Mutations in a minibinder against a Bacillota nucleoside-diphosphate kinase

The binder covers a surface of the kinase that has two parts: a largely hydrophobic patch formed by two helices and the loop between them, and a more polar area rich in basic side chains. The target is a nucleoside-diphosphate kinase from unclassified Bacillota, and the binder is 79 residues long. All structures and binding effects described here are computed and would need to be confirmed by experiment.

Target sequence: MASRTFIMLKPDAIEKSLENEILAFFKDYGIEVVRWKTVTVDEPLIMSHYQEIIDRLNLPDFPNRIRAYFVGKTVRIFEMESKENNVVAKVRELIGTTDPSKAGADTIRGKYSNDSMELAKQQERLVHNLIHASDSDENAYKEIELWFK

Starting binder: DDEAEEIARDFARELAGAESREEVERLVRRLLRRAQREDDDDEDSRRSRRLYYWLYSLVEMYLDDFGEMKESVKDYARR

Binder helix 2 lies along target R56 to P60. Helix 3 spans both parts of the site, from target L59 and F62 to R92, R109 and V127, and helix 4 reaches target T97 and T98. Each round mutates the template, meaning the best design so far. Mutations always refer to binder residues.

Round 1. Y56E and Y62D, both in helix 3, give a large predicted loss. In the template, binder Y56 lies against target L59, D61, F62 and R65 and hydrogen-bonds to the D61 backbone, while binder Y62 rests on target I53. The mutant cannot be placed reliably on the target. Replacing two rings with carboxylates probably suits this hydrophobic patch poorly, though their effects cannot be separated.

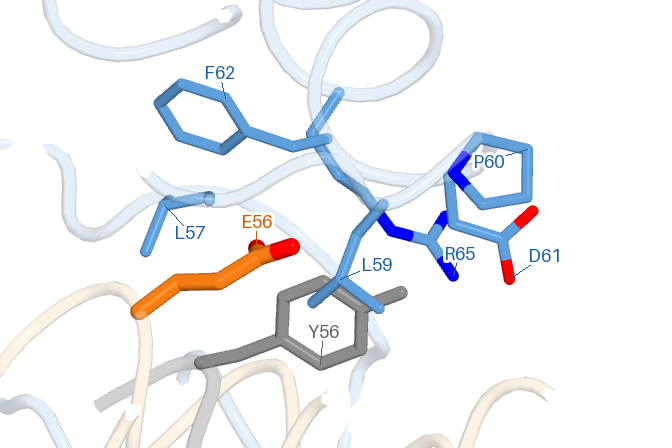
Y56E beside target L59, D61, F62 and R65, with the old side chain gray, the new one orange and target residues blue. These views use one predicted model apiece and draw its polar contacts as dashes; the text goes by what most predictions agree on, which may be fewer bonds.

Round 2. With Y56H alone, predicted binding is essentially unchanged. Histidine meets the same four target residues as tyrosine but lacks the hydrogen bond to the D61 backbone. A smaller ring appears to be enough here, and that bond seems dispensable. The template is retained.

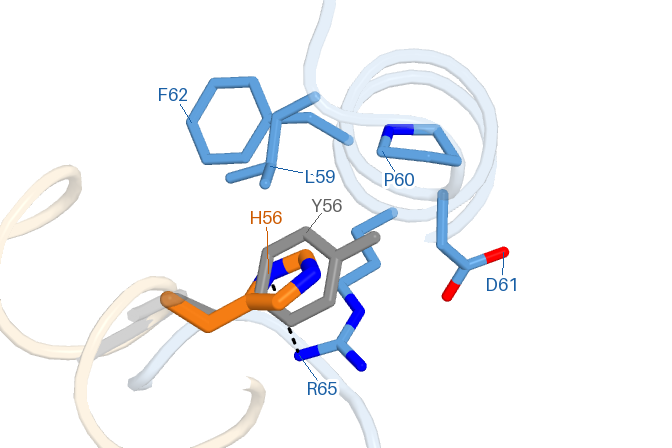
Y56H with target L59, P60, D61, F62 and R65.

Round 3. Y53S, in helix 3, is far superior by the score. The tyrosine contacts target K121 and E124 and hydrogen-bonds to E124, whereas serine keeps only the K121 contact. Binder E60 also gains side-chain contact with target V127. Removing a bulky ring may let the helix settle better, which would outweigh the lost bond. This design becomes the template.

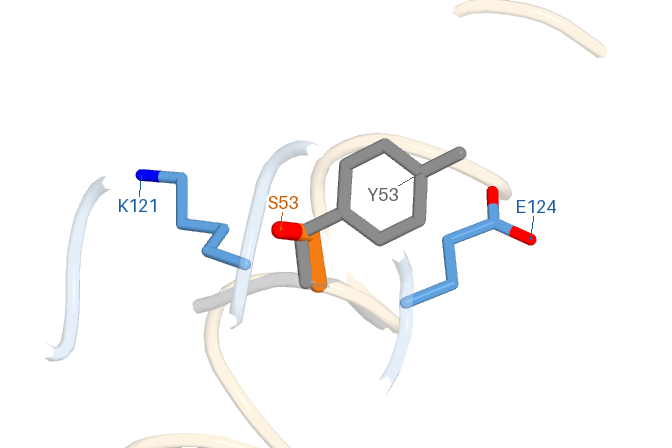
Y53S with target K121 and E124.

Round 4. Predicted binding is sharply reduced by E60A with D64Q, both in helix 3. Binder E60 normally contacts target M117, L126 and V127 and hydrogen-bonds to the V127 backbone. Binder D64 forms a salt bridge with target R109 and hydrogen bonds with T98 and, through backbone, R92. The mutant has no dependable binding mode. Alanine cannot make a side-chain hydrogen bond and glutamine has no charge to pair with arginine, so either could be responsible.

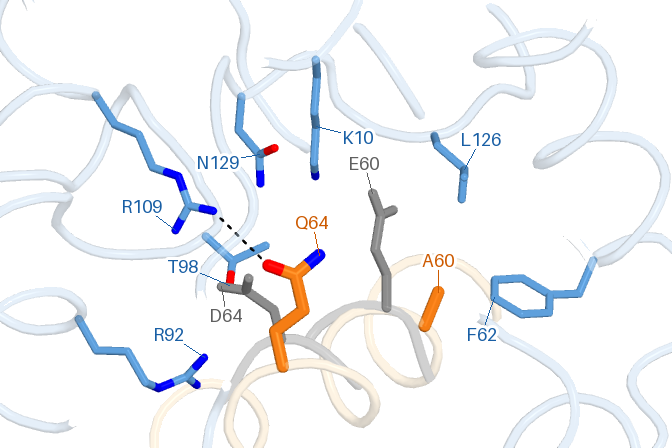
D64Q and E60A with target R92, T98, R109 and L126.

Round 5. A large predicted loss follows E25H, R29H and L32Y in helix 2, combined with Y56K in helix 3. In the template, binder E25 forms a salt bridge with target R56, binder R29 hydrogen-bonds to that residue's backbone, and binder L32 and Y56 both touch target L59. No convincing complex is obtained. The mutations remove a charge pair and put a lysine where a ring lay near target R65, but none can be singled out.

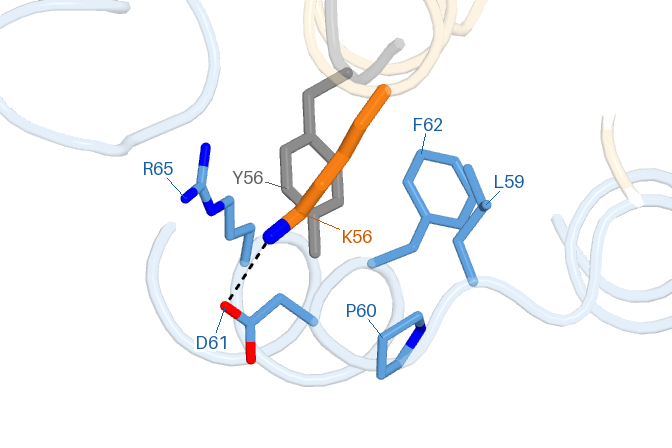
Y56K with target L59, D61, F62 and R65.

Round 6. The combination of R21K, R49M, S57L and V59T is far inferior by the score. Binder R21, in helix 2, pairs with target D135. In helix 3, R49 has no consistent partner, S57 grazes target M117 and K121, and V59 sits among target L57, L59 and F62. The mutant's position on the target is uncertain. A hydroxyl in that hydrophobic cluster is one plausible cause, and crowding by the new leucine is another.

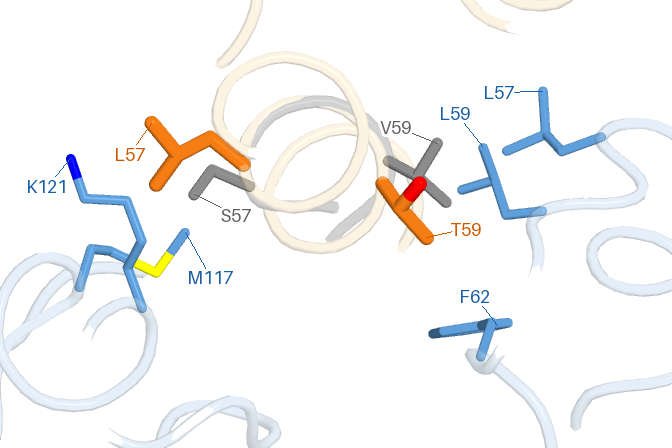
V59T and S57L with target L57, L59, F62, M117 and K121.

Round 7. S57G leaves predicted binding about where it was. Serine only brushes target M117 and K121, and glycine keeps a marginal contact with M117. The serine side chain seems to contribute little, and the template stands.

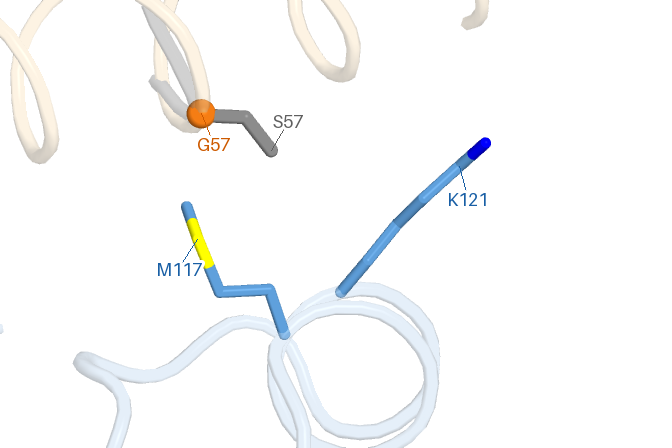
S57G with target M117 and K121.

Round 8. E60N and M61K together bring a large predicted loss. Binder E60 supplies the hydrogen bond to target V127, and its neighbor M61 lies against target T98 and M117. The model finds no trustworthy arrangement for the mutant. Asparagine may be too short to reach the V127 backbone, and lysine brings positive charge to an already basic area. Either could account for the result.

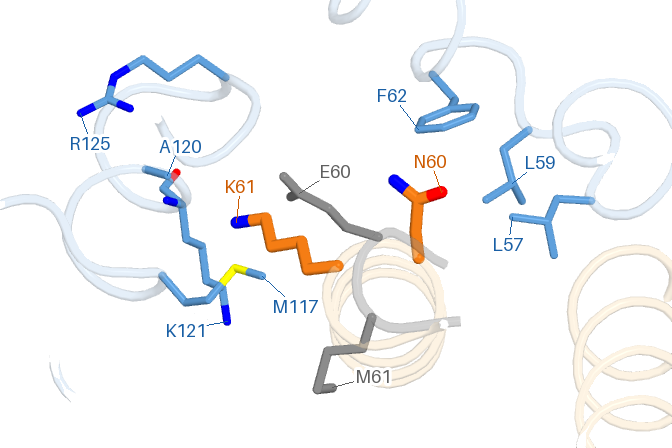
E60N and M61K with target residues including F62, M117, K121 and R125.

Round 9. E60F alone greatly reduces predicted binding. Phenylalanine contacts target T98, L126 and V127 but cannot make the glutamate's hydrogen bond to the V127 backbone. New hydrogen bonds from binder S53 and E68 to the backbone of target K121 and D99, respectively, do not compensate. The position appears to need a polar tip able to reach the target's main chain.

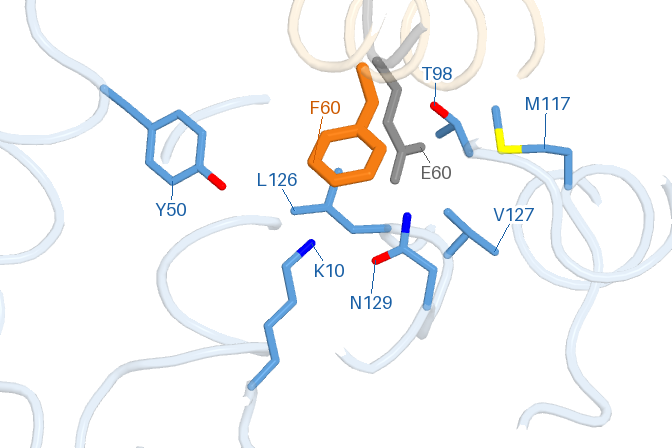
E60F with target T98, M117, L126 and V127.

Round 10. L32I with D64E is level with the template by the score. Binder I32 keeps the contact with target L59. Binder E64 retains the salt bridge to target R109 and adds one to K10, but loses the hydrogen bond to T98. Nearby, binder Y52 gains contact with target L59, and binder Y56 moves its hydrogen bond from the backbone of target D61 to that of P60. A longer acid seems acceptable in this pairing, but neither mutation is kept.

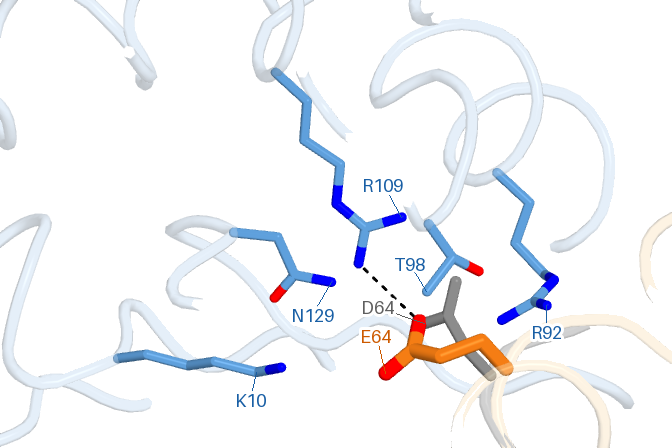
D64E with target K10, R92, T98 and R109.

Round 11. L32I, now paired with W54F in helix 3, yields a predicted gain. Isoleucine touches target L57 as well as L59, and binder Y52 and Y56 shift as in round 10. Neither tryptophan nor phenylalanine at binder position 54 has a lasting target contact, so any effect there is presumably indirect. Since L32I also appeared in a neutral round, the gain cannot be assigned to it alone. Both mutations enter the template.

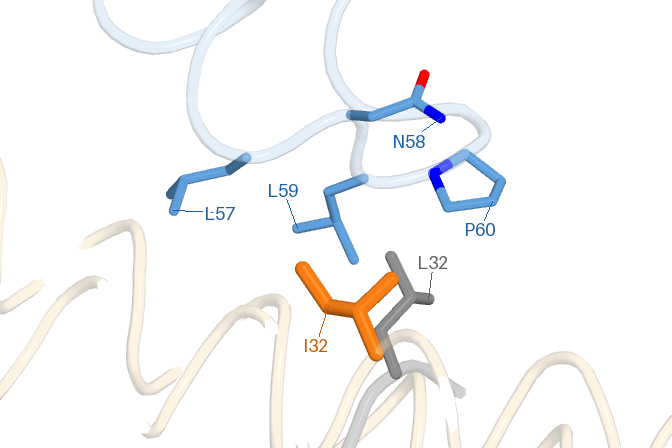
L32I with target L57, N58, L59 and P60.

Round 12. Predicted binding is effectively unchanged by E60Q. Like glutamate, glutamine contacts target L126 and V127 and hydrogen-bonds to the V127 backbone. Target M117 trades its contact with binder M61 for one with binder S57. Read alongside round 9, this suggests that reach and hydrogen bonding matter more here than charge. The template keeps its glutamate.

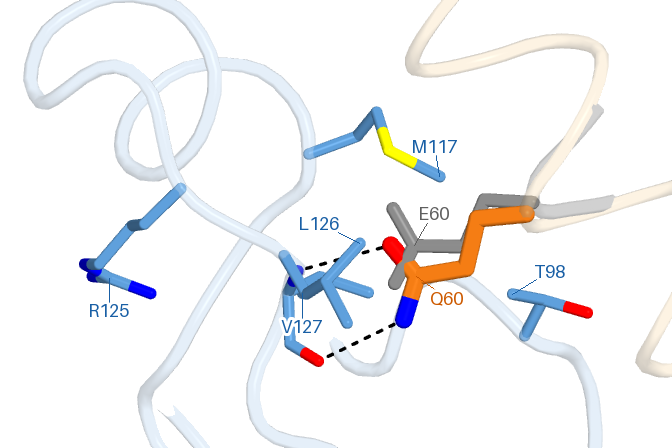
E60Q with target M117, L126 and V127.

Round 13. Q36K, in helix 2, produces no appreciable predicted gain or loss. Glutamine skims target N58 and P60, while lysine hydrogen-bonds to the N58 backbone and rests against P60. A bond at this edge of the site may do little more than replace one to water. The mutation is not adopted.

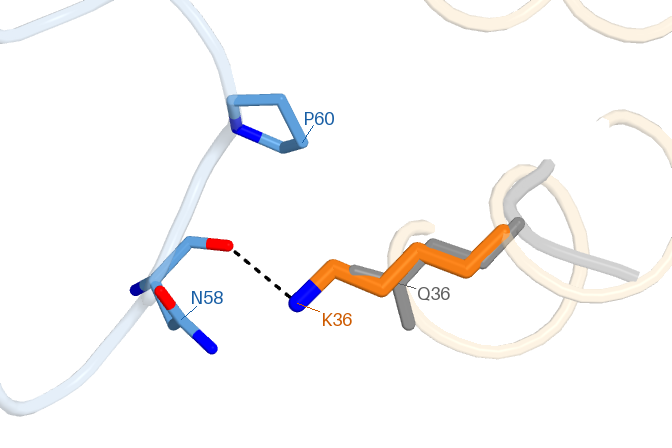
Q36K with target N58 and P60.

Round 14. V59M with M61A is inferior by the score. Methionine at binder position 59 meets the same target L57, L59 and F62 as valine, but binder E25 and I32 both lose contact with target L57. Alanine at position 61 gives up target M117 and only just reaches T98. Crowding at one position, a gap at the other, or both could explain the decline.

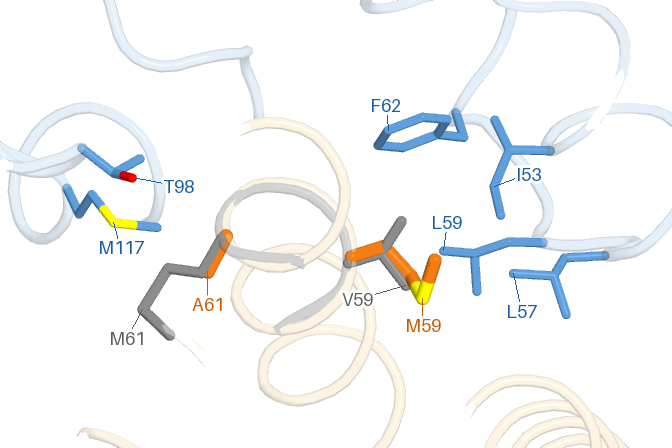
V59M and M61A with target L57, L59, F62, T98 and M117.

Round 15. L55R and L63I, both in helix 3, reduce predicted binding substantially. Binder R55 still touches target L59, and binder I63 keeps the leucine's partners, target Y50, I53 and F62. However, binder Y52 loses target L59, and binder Y56 loses its packing against target P60. A charge beside the hydrophobic loop may be disruptive, as may the altered branching at position 63.

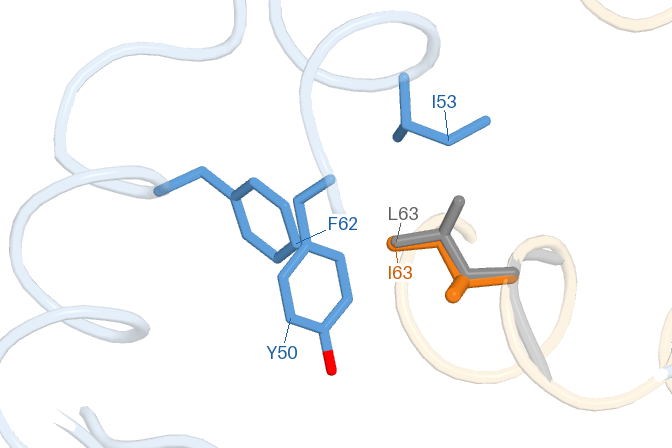
L63I with target Y50, I53 and F62.

Round 16. L55F on its own causes a large predicted loss. Leucine and phenylalanine both contact target L59, so the contacts do not explain the drop. Both replacements tried here are larger than leucine, which hints that space is limited.

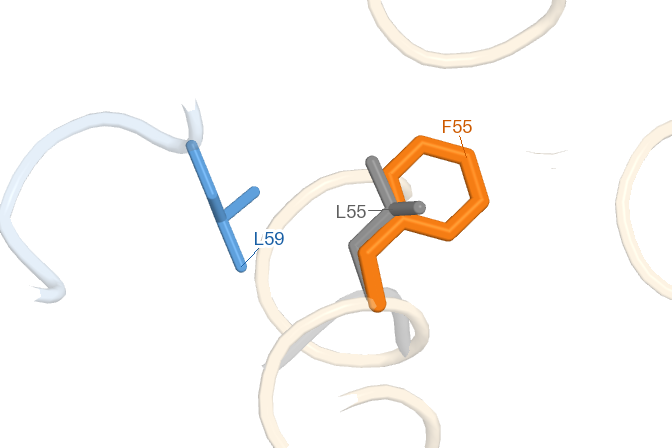
L55F with target L59.

Round 17. Y56H, E60Q and L63A in helix 3, together with E68D in helix 4, improve predicted binding. Binder H56 keeps the hydrogen bond to the target P60 backbone, and Q60 keeps the one to target V127. Binder A63 retains just a trace of contact with target I53, and D68 stays against target T97 but gives up the hydrogen bonds to T98. Elsewhere, binder S57 gains contact with target M117, and binder D65 with target R92. Y56H and E60Q were each neutral alone on earlier templates, so the gain may come from the two shortened side chains at 63 and 68, or from the combination. All four are carried forward.

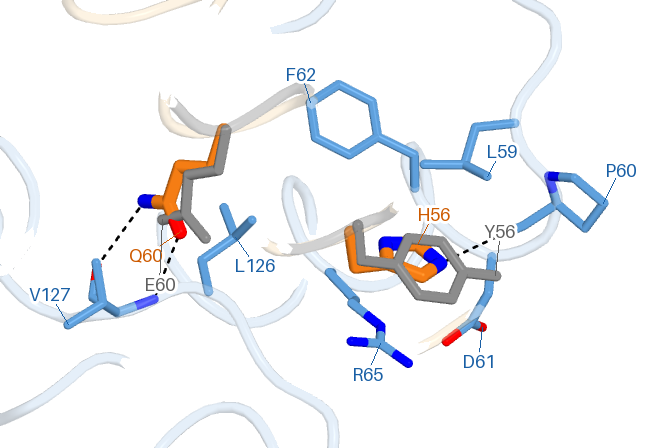
Y56H and E60Q with target L59, P60, F62, L126 and V127.

Round 18. Q36K with Y52F scores about the same as the template. Lysine makes fuller contact with target P60 than glutamine does. In helix 3, phenylalanine covers target L59 and P60 just as tyrosine does, suggesting that the hydroxyl adds little. Neither mutation is kept.

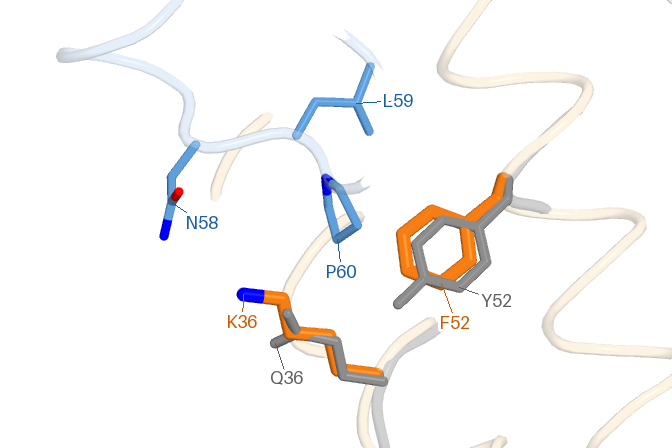
Y52F and Q36K with target N58, L59 and P60.

The best design overall is that of round 17, which carries L32I, Y53S, W54F, Y56H, E60Q, L63A and E68D. It is far superior to the starting binder by the score, and its interface is modelled with confidence.

Final binder: DDEAEEIARDFARELAGAESREEVERLVRRLIRRAQREDDDDEDSRRSRRLYSFLHSLVQMYADDFGDMKESVKDYARR

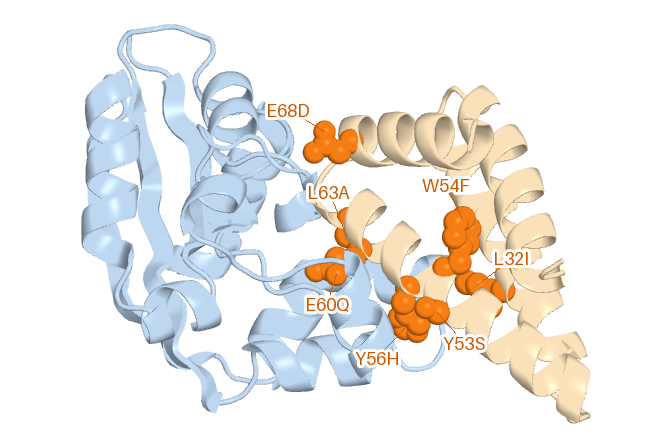
The final complex, with the target pale blue, the binder pale orange and side chains that differ from the start as orange spheres.

The predictions favor closely fitted nonpolar side chains over target L57, L59 and F62, supplied by binder V28, I32, L55 and V59. Rings suit the adjoining binder positions: tyrosine or phenylalanine at 52, and tyrosine or histidine at 56. Binder M61 and Y62 extend the cover to target T98 and I53.

On the polar side, the predictions favor glutamate or glutamine at binder position 60, bonded to the target V127 backbone, and an acid at 64 facing target R109. The final model also pairs binder R21, E25 and D65 with target D135, R56 and R92, respectively. Serine is strongly preferred to tyrosine at binder position 53, and alanine is accepted at 63 alongside the other mutations of round 17.

The clearest changes to avoid are phenylalanine at binder positions 55 and 60. Charged or polar side chains facing the hydrophobic patch, and replacement of M61, also look unfavorable, although they were tested only in combinations. Binder R79 remains close to the like charge of target K102, a possible repulsion that is untested.